# Nanobody variants against an AraC family regulator

The target was an AraC family transcriptional regulator from Pseudomonadota.

Target sequence, possibly a single domain: MLRVARALIDDPADARAIDAWAALACVSERTLSRRFVEETGFSFRVWRQRAKLMRALEMLAEGQAVTTIALDLGYATASGFIALFRRTFGEPPAAYRADVIDAGRVDP

Starting nanobody, numbered sequentially along the chain: EVQVVESGGGLVQPGGSLRLSCAASGFNSHGIIVFMGWYRQAPGNQHERVAIISYYGTTNYPDSVKGRFTISRDNAKNTGYLQMNSLKSEDTAVYYCAARLFGVELRWYWGQGTQVTVSS

All structures and outcomes below are computed predictions, and none was measured in a laboratory.

## 1. H30G

H30G, in CDR1, was predicted to be strongly advantageous and became the baseline. His30 had rested against target Thr40 and Phe42, hydrogen-bonding to the Thr40 backbone. Glycine instead made a backbone hydrogen bond to target Arg50. Nearby, binder Ile32 gained target Ile9 and Trp47, and binder Val34 gained target Met54. Removing the side chain may have let the loop settle onto this hydrophobic surface.

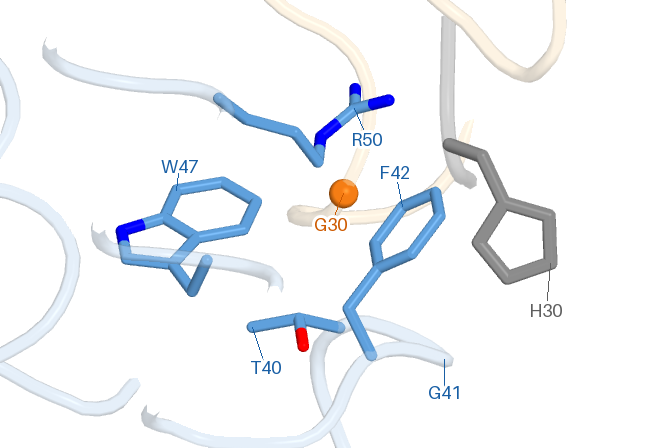
H30G near target Thr40, Phe42 and Arg50, with the old side chain gray, the new residue orange and target residues blue. The close-ups each come from a single predicted structure, whose polar contacts are dashed; some don't hold up in repeat predictions, and the text doesn't count them.

## 2. F102D

The CDR3 mutation F102D was predicted to be severely damaging. Phe102 had lain against target Arg50, Met54, Thr88 and Phe89, its backbone hydrogen-bonded to Arg50. With aspartate, the binder could not be placed reliably. Despite the nearby arginine, a carboxylate probably suited this largely nonpolar site poorly.

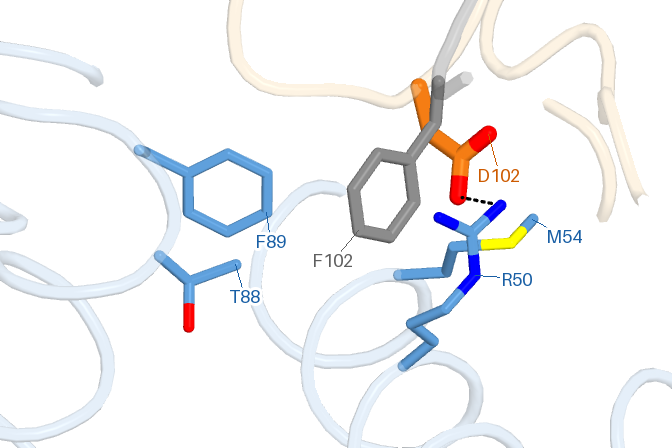
F102D beside target Arg50, Met54, Thr88 and Phe89.

## 3. F102S

F102S was also predicted to be highly damaging, leaving no dependable model of the complex. Serine is uncharged, so charge alone could not explain both results. The likelier shared cause was losing the large ring against target Met54 and Phe89.

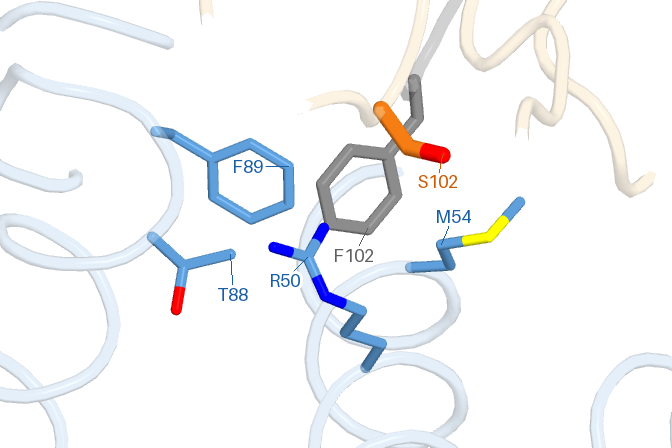
F102S with target Arg50, Met54, Thr88 and Phe89.

## 4. Y55R

In CDR2, Y55R was predicted to be very damaging. Tyr55 had hydrogen-bonded to target Arg6 and Asp10 while covering Ile9 and Met54. The candidate had no convincing docked arrangement. Arginine can pair with aspartate, but presumably could not replace the ring's packing and may have been repelled by target Arg6.

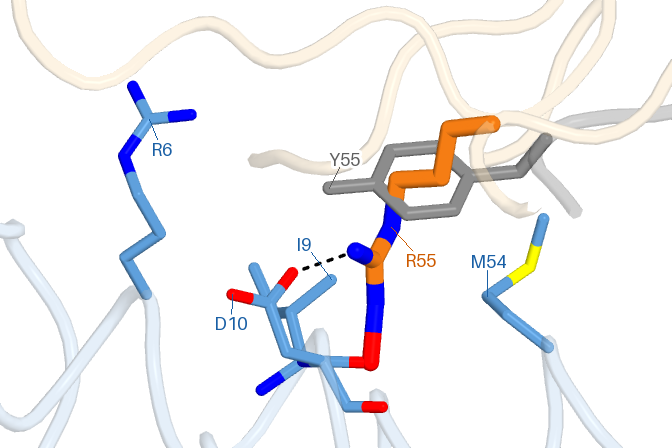
Y55R among target Arg6, Ile9, Asp10 and Met54.

## 5. V34A

Shortening a CDR1 side chain with V34A was predicted to be severely damaging. Val34 had touched target Met54 and Leu57, whereas the alanine candidate's placement was uncertain. Valine's branched side chain probably filled hydrophobic space that alanine could not reach.

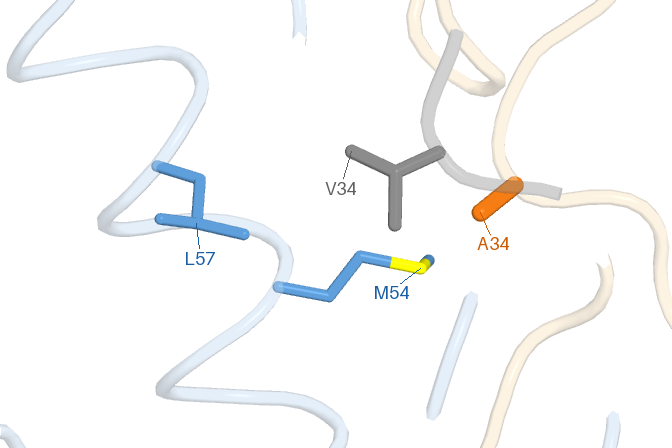
V34A next to target Met54 and Leu57.

## 6. W108D

W108D, in CDR3, was predicted to be advantageous and joined H30G in the baseline. Trp108 had contacted target Ala103, while aspartate lay against target Val100. Binder Phe35 and Tyr39 gained target Ala98 and Ile101, respectively, and binder Arg100 hydrogen-bonded to the target's Arg97 backbone. Aspartate may have helped this target loop sit differently against the nanobody.

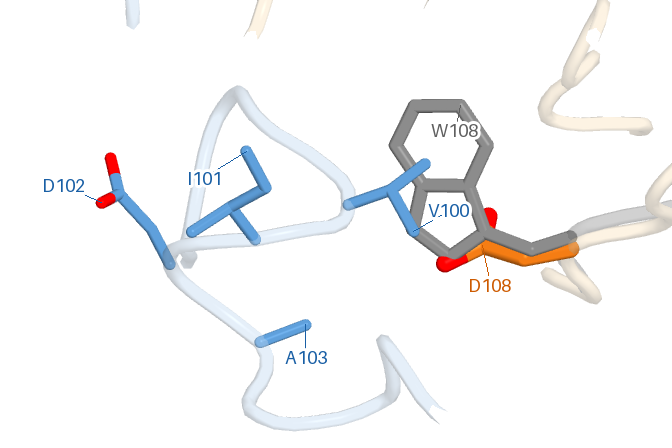
W108D beside the target stretch from Val100 to Ala103.

## 7. S29F+I32F+F102L

Together, S29F+I32F+F102L were predicted to be strongly damaging. In CDR1, Phe29 exchanged serine's hydrogen bond to the target Glu39 backbone for contacts with target Leu2, Ala5, Thr40 and Trp47, while Phe32 kept isoleucine's partners. Binder Leu102 only grazed target Arg50, Met54 and Phe89. That looser fit echoed candidates 2 and 3, although no single mutation could be blamed.

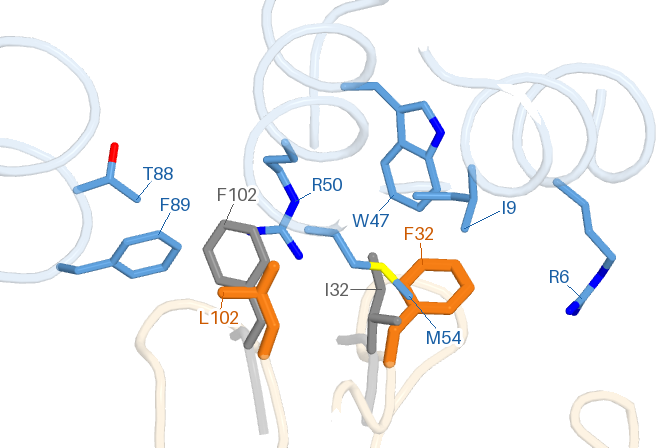
F102L and I32F with target Ile9, Trp47, Arg50, Met54 and Phe89.

## 8. F35V+G103D+V104Y

The combination F35V+G103D+V104Y was predicted to be advantageous, and all three entered the baseline. In CDR1, Phe35 had leaned on target Ala98, Asp99 and Val100, a loop that valine only brushed. In CDR3, Asp103 kept glycine's backbone hydrogen bond to target Arg50. Binder Val104 had scarcely reached that arginine, whereas Tyr104 rested on target Phe42. The aromatic contact may have helped, but its contribution was not isolated.

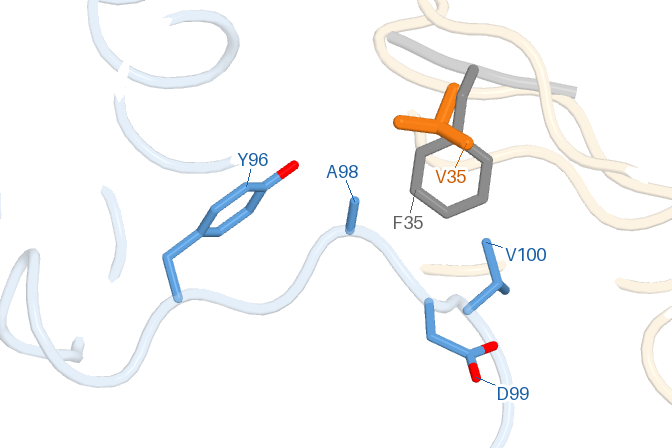
F35V near target Tyr96, Ala98, Asp99 and Val100.

## 9. D108T

D108T was predicted to be highly damaging. Threonine lost aspartate's contact with target Val100 and hardly reached target Gly104. The binder shifted, separating its Gly30 from target Arg50 and its Val34 from target Leu57. Being smaller than tryptophan was apparently insufficient here, so aspartate's charge or shape may have mattered.

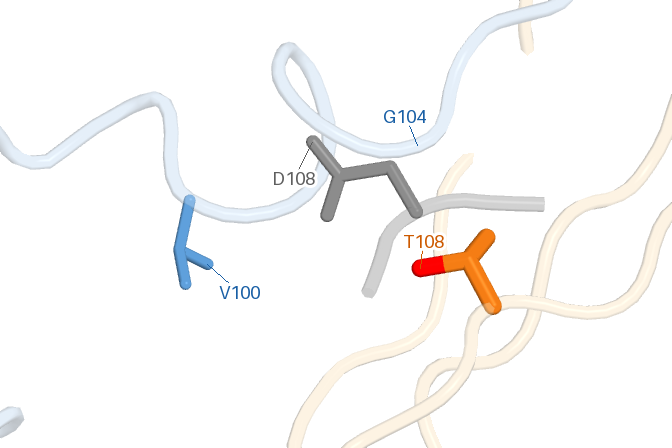
D108T with target Val100 and Gly104.

## 10. S29T+G30Y+E105Y

The candidate carrying S29T+G30Y+E105Y was predicted to be severely damaging to the interface. Binder Thr29 touched target Glu39 and Thr40, and binder Tyr30 reached target Leu2, Ala5, Thr40 and Trp47, with hydrogen bonds to Arg6 and Glu39. In CDR3, Glu105 had skimmed target Thr88, while tyrosine found no lasting partner. The binder moved and lost contacts with target Leu57, Asp99 and Val100, suggesting that local gains came at the expense of the wider fit.

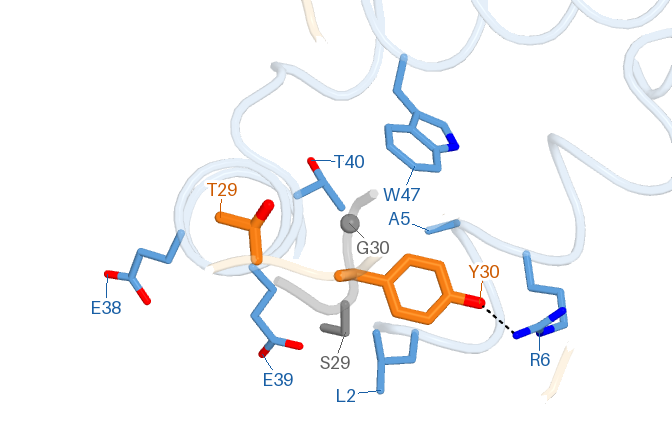
G30Y and S29T near target Arg6, Glu39, Thr40 and Trp47, with the old binder overlaid on the new pose.

## 11. S29F+V35A+D108G

S29F+V35A+D108G was predicted to be very damaging. Binder Phe29 traded the hydrogen bond to target Glu39 for contact with target Phe42, while binder Ala35 and Gly108 only grazed target Val100. The nanobody repositioned, gaining framework contacts but losing CDR1 links to target Arg50 and Leu57. The mutations' effects could not be separated.

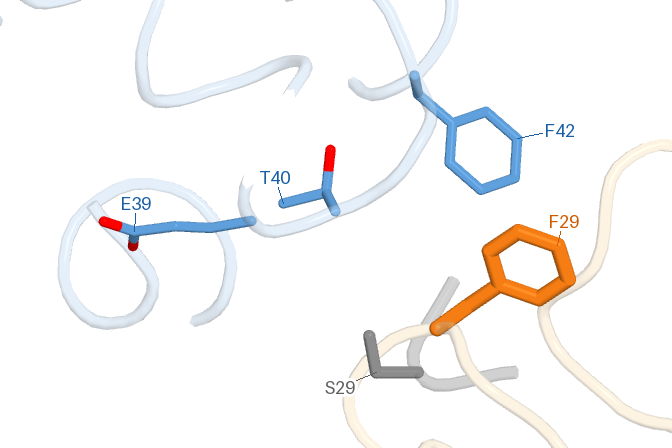
S29F beside target Glu39, Thr40 and Phe42.

## 12. D108V

A strongly damaging effect was predicted for D108V. Although hydrophobic, valine did not keep aspartate's contact with target Val100 or find another stable partner. The binder shifted, and CDR1 lost links to target Glu39, Arg50 and Leu57. Valine and threonine both lack charge and branch close to the backbone, and either property could have been responsible.

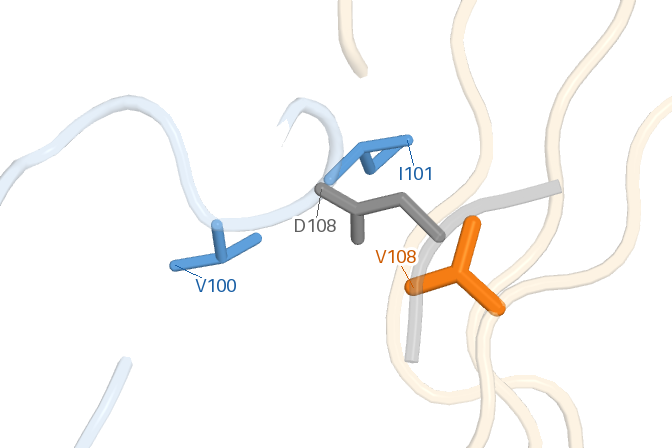
D108V near target Val100 and Ile101.

## 13. V35H

V35H was predicted to be highly damaging. Where valine had made only glancing contact, histidine pressed against target Val100 and hydrogen-bonded to the target Ala98 backbone. However, binder Gly30, Val34 and Tyr39 lost their links to target Arg50, Leu57 and Asp99, respectively. Since phenylalanine had fitted here earlier, polarity seemed a likelier cause than bulk alone.

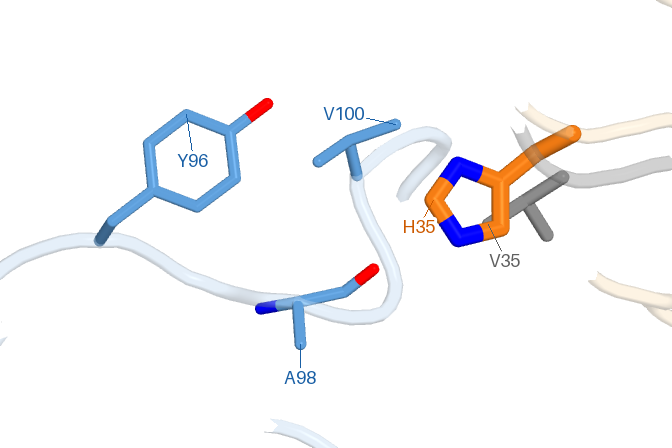
V35H with target Tyr96, Ala98 and Val100.

## 14. Y55R+D103G+Y104D

Combining Y55R+D103G+Y104D was predicted to be severely damaging, and no reliable complex emerged. The mutations removed the binder's Tyr55 ring from target Ile9, Asp10 and Met54 and its Tyr104 ring from target Phe42. Glycine at 103 had previously supported the backbone bond to target Arg50. Given candidate 4, Y55R might have sufficed, though the others could have contributed.

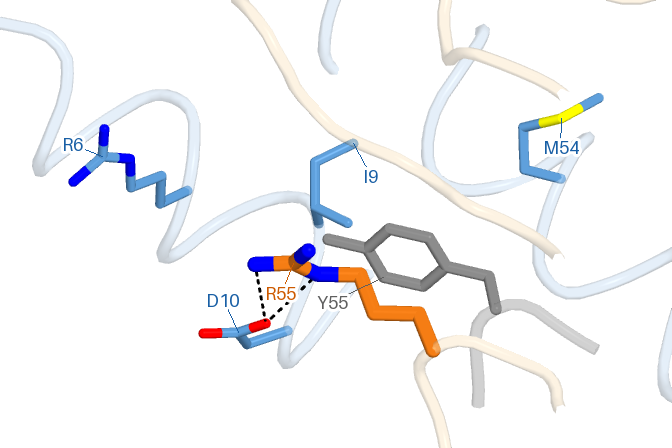
Y55R beside target Arg6, Ile9, Asp10 and Met54.

## 15. Y55I+T58N+R100G

For Y55I+T58N+R100G, the predicted effect was very damaging. Besides replacing binder Tyr55, this changed CDR2 Thr58, which had hydrogen-bonded to target Glu58, and CDR3 Arg100, which had bonded to the backbone of target Arg97 and Asp99. The candidate's position was too uncertain to show which change mattered.

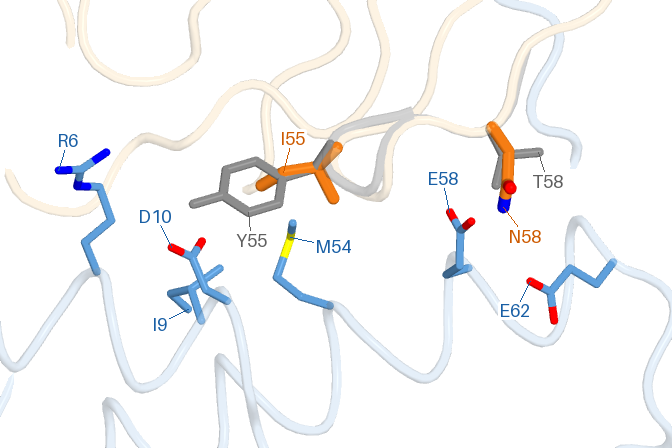
Y55I and T58N near target Ile9, Asp10, Met54 and Glu58, with the candidate overlaid on the baseline pose.

## 16. Y55L+R100N+Y104F

Y55L+R100N+Y104F was predicted to be strongly damaging, with no trustworthy arrangement to inspect. Binder Leu55 lacked tyrosine's hydroxyl for bonding to target Asp10, and binder Asn100 may have been too short to reach the target backbone. Binder Phe104 retained a ring that could in principle meet target Phe42. The individual effects remained unresolved.

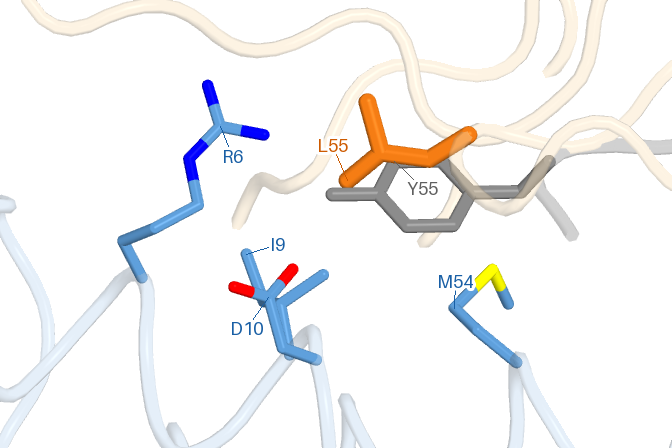
Y55L among target Arg6, Ile9, Asp10 and Met54.

## What the predictions favored

The best design was candidate 8, carrying H30G+F35V+G103D+V104Y+W108D. This set was predicted to be strongly advantageous over the start, with a confidently modelled interface.

Final sequence: EVQVVESGGGLVQPGGSLRLSCAASGFNSGGIIVVMGWYRQAPGNQHERVAIISYYGTTNYPDSVKGRFTISRDNAKNTGYLQMNSLKSEDTAVYYCAARLFDYELRDYWGQGTQVTVSS

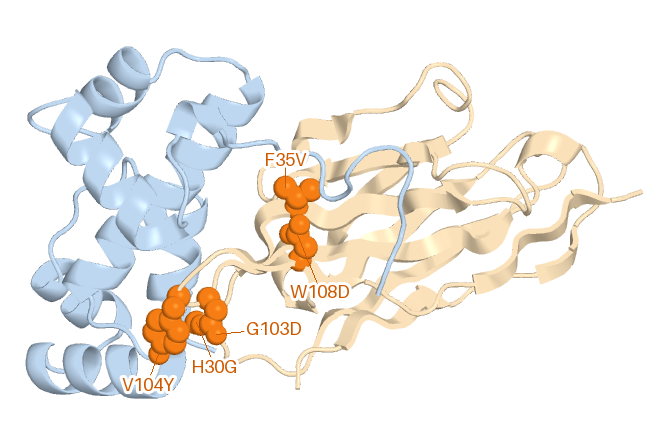
The final complex, with the target pale blue, the binder pale orange and side chains differing from the start as orange spheres.

The predictions favored hydrophobic coverage around target Met54. Single mutations gave the clearest support to the binder's aromatic Phe102, its branched Val34, and its Tyr55, which combined packing with a hydrogen bond to target Asp10. Binder Ile32, Tyr56 and Leu106 extended this patch, though none was tested alone.

Around that center, the favored binder had glycine at 30, its backbone bonded to target Arg50, and aspartate at 108, a preference the contacts did not fully explain. Binder Val35, Asp103 and Tyr104 were favored as a group. Binder Ser54 and Thr58 hydrogen-bonded to target Glu58, while binder Arg100 and the framework residues Tyr39, His47, Arg49 and Trp110 held the target's C-terminal loop.

The predictions argued against small polar residues at binder position 102, arginine at 55, alanine at 34, histidine at 30 or 35, and threonine or valine at 108. New contacts did not compensate when the binder shifted and its Val34 left target Leu57.